Reading side-chain changes in a minibinder against dodecin

The target, a dodecin domain-containing protein: MTVARVTEITSSSTVSFEDAIKKGIARADETLDQVRGAWVQEQKVVVDSGQITEYRVNLKITFVLKDGESSRVA

The starting binder: SEELKELVLLAMFPDPSEEMYRENRALIAFNVRLNIDILGKKEGLSEKDRDDLFAEYKRLVAGVKTAAEWQAIGEEFADIFVARVEQ

A model of the two together, with the target as the first chain:
């Protein structure tokens, strides 16, 4: 039996929201098994002197665990 | 499968408030397309398949005005998604 779970992460980029999303998904894929989705919950920017300096995203990551299987310890 | 349908619903149709739906329709559509790509690629769908699925989503949502109505199309869309993967 396979169990789907959702966890939230934050990711950022100095380039764009798309890049922040890609990096967040890549990081999640490295630390969680079987990532199957990512929902962008929030998009925020950091501004300094009228310029965007950082693109931040909050992601809900959907991933799959098999029944009785623990997440790997980091 | 039932497992894939659950993933579609979790990844693409979270439970929104009416305020979230009303104020964030563009972001919601972006998220639906994003997750069609993520899950669809894992399931072997071509870019054309994923384009077709997004077109199906757009058709289903065209008359939707409330979060409840939006949530309700999720079951129908998930069935469409699963059928495309399994064909």

The site is mostly a stretch of target strand running from R36 through G37, A38 and W39 to V40, with T2, T62 and V64 on other strands and I21 on a helix. The helical binder lays its second helix along this stretch, and its first helix, the following loop and W70 of its fourth helix also reach the target. Every structure and every conclusion about binding here is computed, not measured.

Each variant is compared with the reference, the best design up to that point, which at first is the starting binder. Changes are always made in the binder.

Q: Binder L39, on the second helix, rests against target R36. What happens to binding when the binder carries L39M?

A: Predicted binding stays about level, so the reference stands. Methionine only grazes R36, while binder L10 picks up target V6 and T62, and binder A11 settles against T62. The more flexible side chain may give up a little locally that is recovered along the first helix.

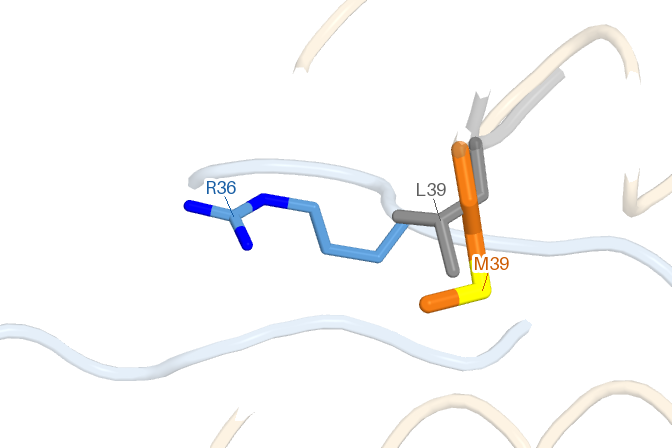
L39M beside target R36, with the old side chain in gray, the new one in orange and target residues in blue. Only one of the repeated predictions is pictured each time, with dashes for its possible hydrogen bonds; the text goes by what most predictions agree on, which may be fewer bonds.

Q: Binder N35, also on the second helix, lies against target G37 and hydrogen-bonds to the backbone of A38. Does N35P make this a weaker binder?

A: Yes, it is predicted to be weaker, and the change is dropped. The variant cannot be placed reliably on the target. Proline has no side-chain amide to pair with the strand and tends to kink a helix, and either could explain the loss.

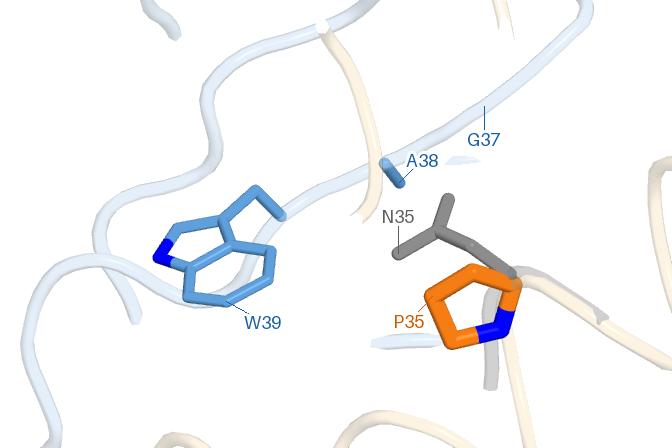
N35P laid onto the reference pose, with target G37, A38 and W39.

Q: Binder N31, one helical turn earlier, contacts target W39 and V40 and hydrogen-bonds to the backbone of V40. Should the N31L variant bind worse than the reference?

A: No, it should bind about the same, and N31 stays. Leucine gives up the hydrogen bond but keeps W39 and V40 and reaches target I21. Elsewhere, binder L10 and A11 meet target T62, binder N24 hydrogen-bonds to target Q43, and binder I38 leaves target A38. These gains seem to offset the losses, which suggests the hydrogen bond is replaceable.

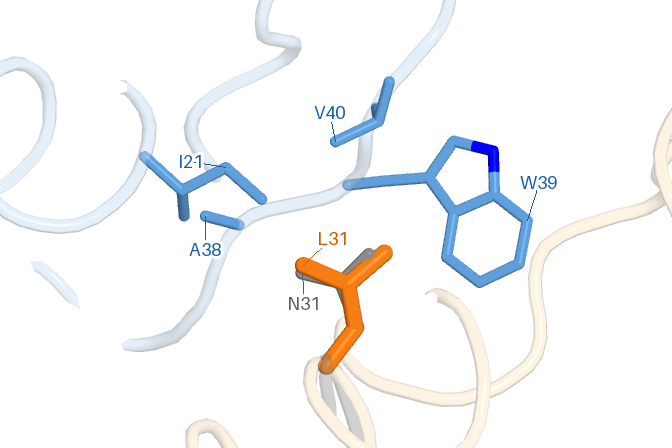
N31L with target I21, A38, W39 and V40, the old binder laid onto the new pose.

Q: Binder A11, on the first helix, sits just within reach of target G37, W39 and T62. Is A11F predicted to be affinity-enhancing, affinity-reducing or neutral?

A: Affinity-reducing, so alanine stays. No dependable binding arrangement emerges. Light contact might suggest room to fill, but the gap is probably too shallow for a phenyl ring.

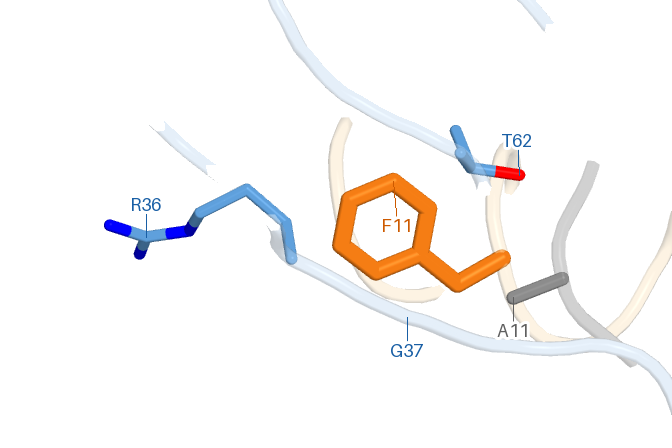
A11F with target R36, G37 and T62.

Q: Binder P14, in the loop after the first helix, leans on target W39. Would the P14G variant outcompete the reference?

A: No, by prediction it would lose, and it is set aside. Its position on the target is uncertain. A proline ring sits well against an aromatic face and stiffens a loop, so glycine likely removes both a contact and the rigidity that presents it.

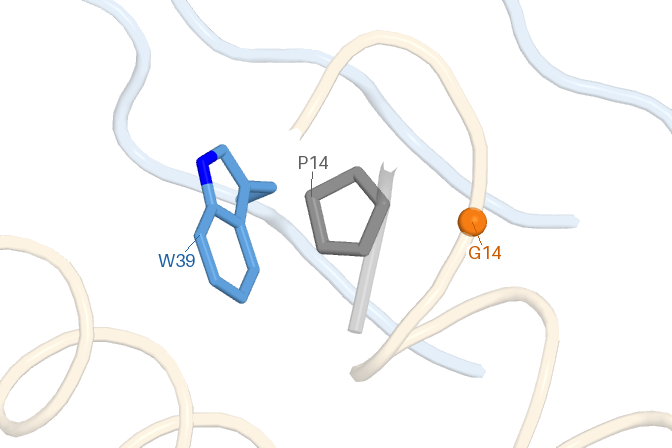
P14G with target W39.

Q: Binder A11 lightly brushes target G37, W39 and T62. How does A11N change affinity?

A: It lowers the predicted affinity and is not kept. Again no convincing complex forms in the model. Asparagine is much smaller than phenylalanine, yet it may still crowd this space, and it brings a polar group that may find no partner.

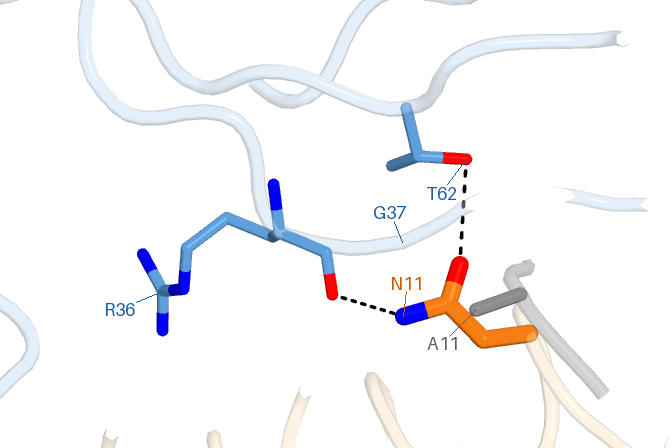
A11N with target R36, G37 and T62.

Q: Binder N31 lies against target W39 and V40 and bonds to the V40 backbone. What happens to binding with N31K?

A: Predicted binding deteriorates, and the reference is unchanged. The model finds no trustworthy placement. Since leucine is tolerated, losing the amide is unlikely to be the whole reason; a long, charged side chain probably suits these nonpolar neighbours poorly.

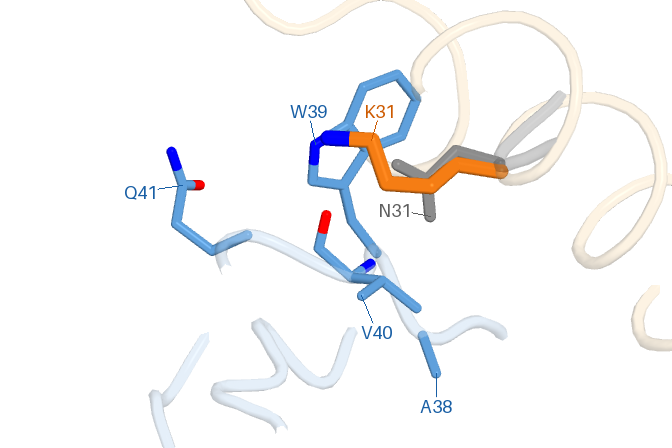
N31K laid onto the reference pose, with target A38, W39, V40 and Q41.

Q: Binder E3, near the start of the first helix, touches and hydrogen-bonds to target T2. Does E3K make this a weaker binder?

A: No, predicted binding is essentially unchanged, and E3 stays. Lysine still touches T2 but makes no hydrogen bond. Tolerance of a full charge reversal suggests that this edge of the interface contributes little.

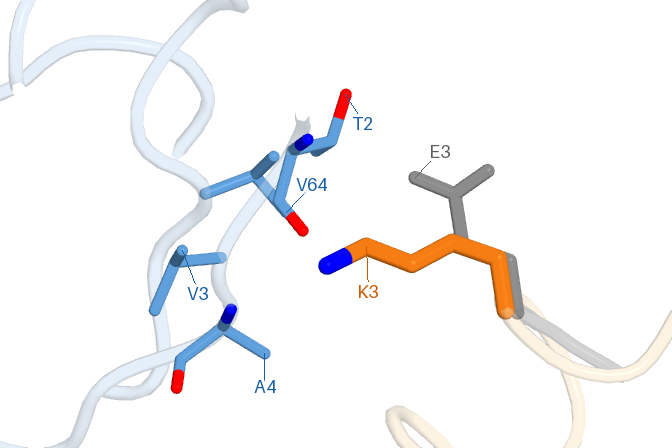
E3K with target T2, V3, A4 and V64.

Q: The amide of binder N31 pairs with the backbone of target V40, next to W39. Should the N31D variant bind worse than the reference?

A: Yes, it should bind worse, and it is discarded. No reliable bound structure is found. Aspartate has nearly the shape of asparagine, which points to charge: a carboxylate is costly to shield from water and cannot donate a hydrogen bond to a backbone carbonyl.

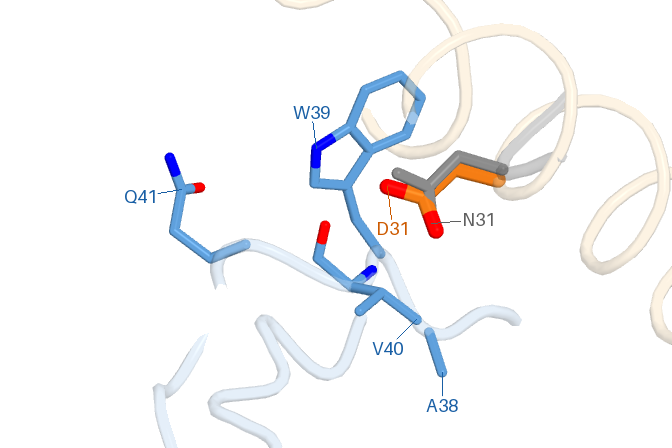
N31D laid onto the reference pose, with target A38, W39, V40 and Q41.

Q: Binder I38, on the second helix, covers target R36, G37 and A38. Is I38V predicted to be affinity-enhancing, affinity-reducing or neutral?

A: Roughly neutral, so isoleucine stays. The shorter valine only skims R36 and G37. Binder M20 comes against target W39, while binder W70 leaves it and binder E3 loses its hydrogen bond to target T2. The interface seems able to absorb a slightly smaller side chain here.

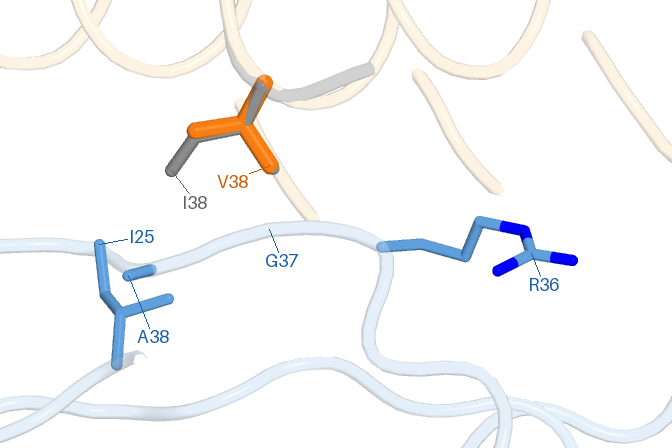
I38V with target I25, R36, G37 and A38.

Q: Binder M20, early in the second helix, has no lasting contact with the target in the reference. Would the M20W variant outcompete the reference?

A: Yes, and by a large predicted margin, so M20W is carried forward in the new reference. The tryptophan lies against target W39 and Q41 and hydrogen-bonds to the Q41 backbone, and binder L10 gains target V6. An indole offers both a broad aromatic face and a hydrogen-bond donor, which likely lets it extend the binder's hold along the strand.

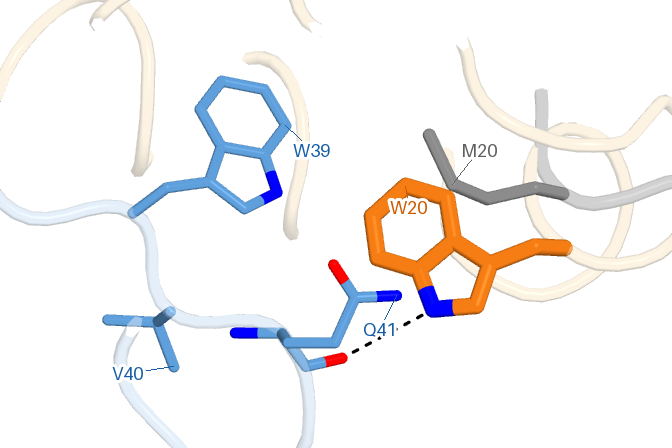
M20W with target W39, V40 and Q41.

Q: With W20 in place, binder A11 still only grazes target G37, W39 and T62. How does A11N change affinity in this setting?

A: It lowers the predicted affinity sharply and is dropped. The binder again has no dependable placement. The added contacts at position 20 apparently cannot make up for a poor fit at position 11.

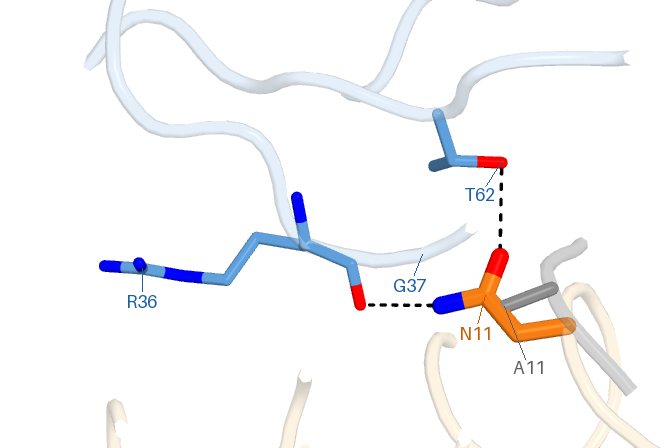
A11N in the W20 binder, with target R36, G37 and T62.

Q: The methyl group of binder A11 is close to target G37, W39 and T62. What happens to binding with A11G?

A: Predicted binding deteriorates greatly, so A11 remains. Glycine keeps only a faint touch on W39, and binder L10 loses target V6. The methyl may fill a small space while also steadying the helix, which glycine tends to loosen. With the larger replacements faring badly too, alanine looks like a close fit.

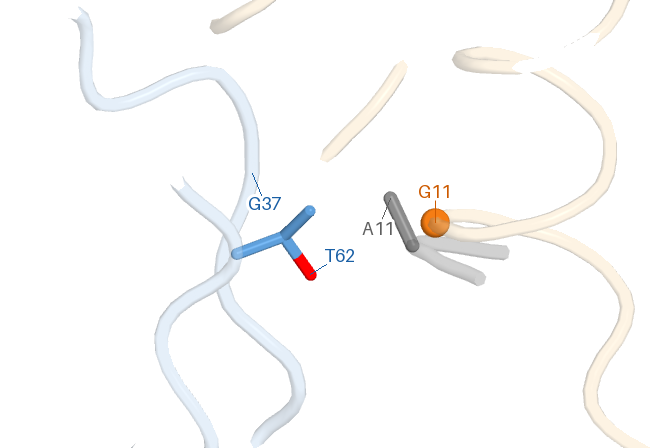
A11G with target G37 and T62.

Q: Binder N31 still contacts target W39 and V40 and bonds to the V40 backbone. Does N31I make this a weaker binder?

A: Yes, far weaker by prediction, and N31 is retained. The model cannot settle on a bound arrangement. Leucine, with the same atoms, was tolerated, so shape is the likely cause: isoleucine branches right beside the backbone, whereas asparagine and leucine branch one carbon farther out. The comparison is imperfect, because the leucine variant lacked W20.

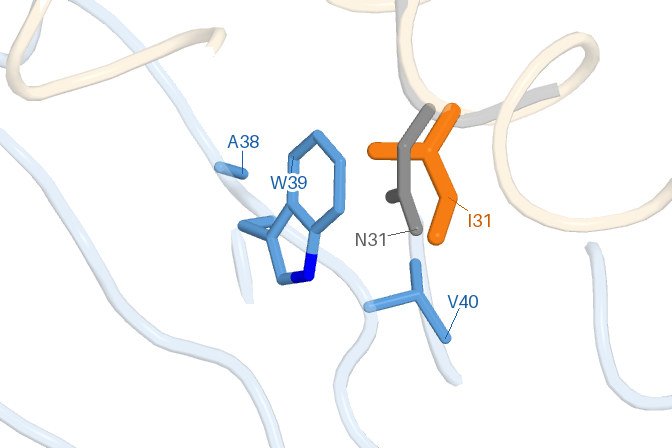
N31I laid onto the reference pose, with target A38, W39 and V40.

Q: Binder K42, late in the second helix, lies against target R36, bringing positive charges close together. Should the K42N variant bind worse than the reference?

A: No, it should bind about the same, and the reference stands. Asparagine keeps the contact with R36 and adds a hydrogen bond to it, while binder I38 loses target A38. Trading like charges for a hydrogen bond looks attractive, but water may soften both effects at this spot.

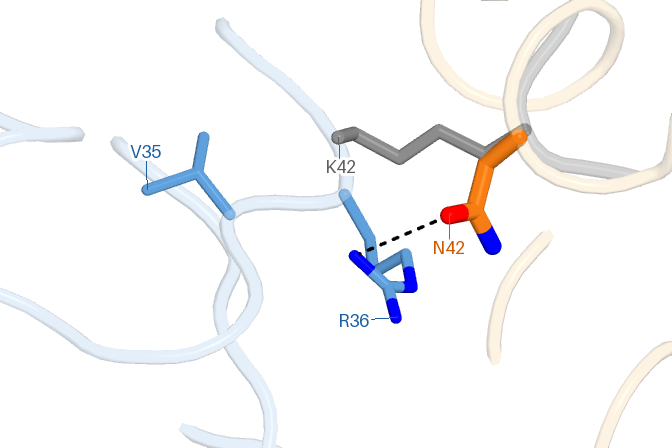
K42N with target V35 and R36.

Q: Binder K42 again starts beside the like charge of target R36. Is K42L predicted to be affinity-enhancing, affinity-reducing or neutral?

A: Neutral, so K42 stays. Leucine simply rests against R36. Charged, polar and nonpolar side chains all fare alike, suggesting that the repulsion costs little.

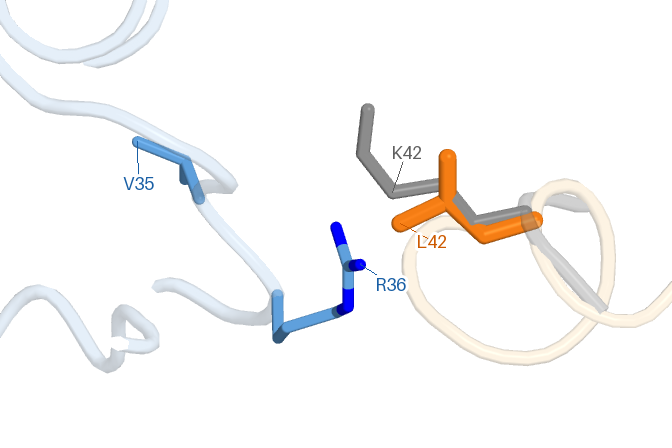
K42L with target V35 and R36.

Q: Binder P16, in the loop ahead of the second helix, makes no sustained contact with the target. Would the P16I variant outcompete the reference?

A: Yes, it is predicted to, and P16I joins M20W in the new reference. Isoleucine just reaches target W39, and binder I38 loses target A38. So light a contact does not fully explain the gain; added nonpolar cover near W39 or a loop freed to adjust may contribute.

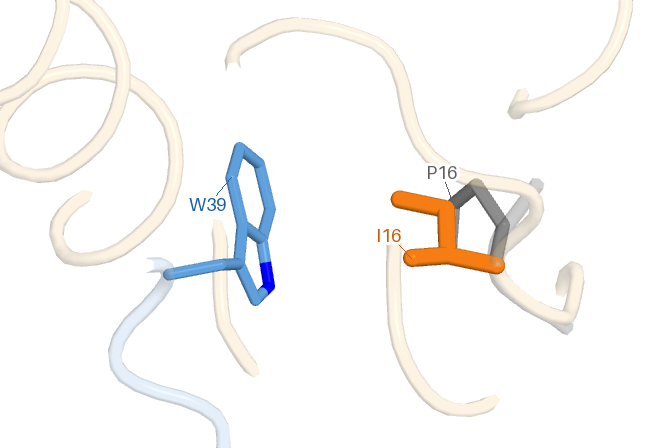
P16I with target W39.

Q: Binder W20 lies against target W39 and Q41 and hydrogen-bonds to the Q41 backbone. How does W20Y change affinity?

A: It lowers the predicted affinity, so tryptophan stays. Tyrosine keeps both the contact with Q41 and the backbone hydrogen bond but loses W39. Binder L10 gains target A4 and binder I28 meets W39, without making up the difference. The larger indole probably matters because it spans W39 and Q41 at once, which neither tyrosine nor methionine does.

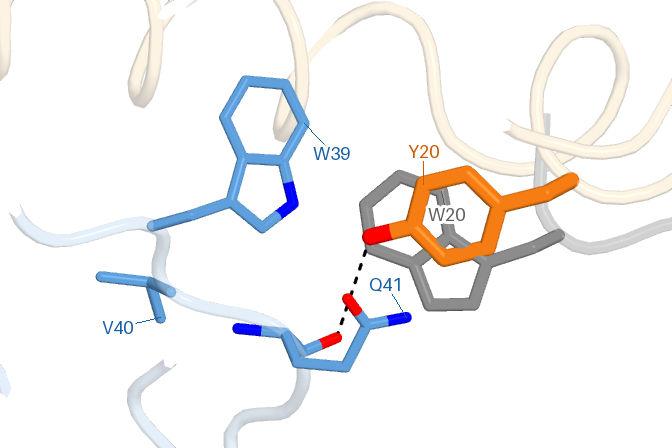
W20Y with target W39, V40 and Q41.

The best design overall carries M20W and P16I. It is predicted to bind far better than the starting binder, and its interface is modelled with confidence.

Its sequence: SEELKELVLLAMFPDISEEWYRENRALIAFNVRLNIDILGKKEGLSEKDRDDLFAEYKRLVAGVKTAAEWQAIGEEFADIFVARVEQ

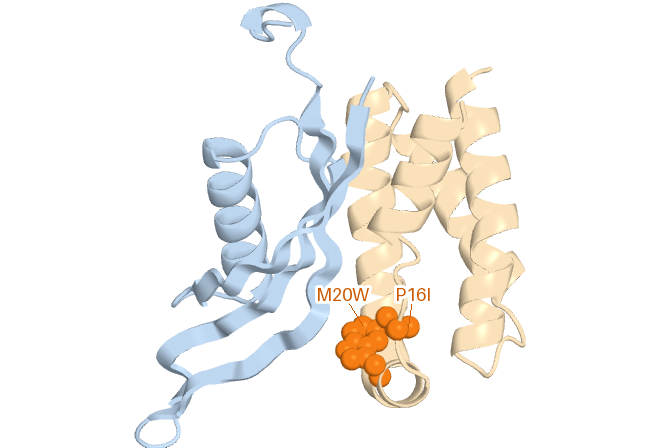
The final complex, with the target in pale blue, the binder in pale orange and the side chains that differ from the start as orange spheres.

The predictions favor a binder that surrounds target W39 with nonpolar side chains and hydrogen-bonds to the backbone of the same strand at A38, V40 and Q41. On the binder, that means tryptophan at 20, proline at 14 and isoleucine over proline at 16, with W70 also against W39. They favor asparagine at 35, an uncharged side chain shaped like asparagine or leucine at 31, and alanine at 11. Binder L7, L27 and F30 add nonpolar contact with target V64, V40 and I21 respectively, though no variant tests them.

Binder positions 38, 39 and 42, around target R36, and position 3, beside target T2, accept the changes tried with no clear predicted gain or loss. The predictions argue against charge or branching next to the backbone at 31, proline at 35, glycine at 14, tyrosine or methionine in place of tryptophan at 20, and either enlarging or removing the small side chain at 11.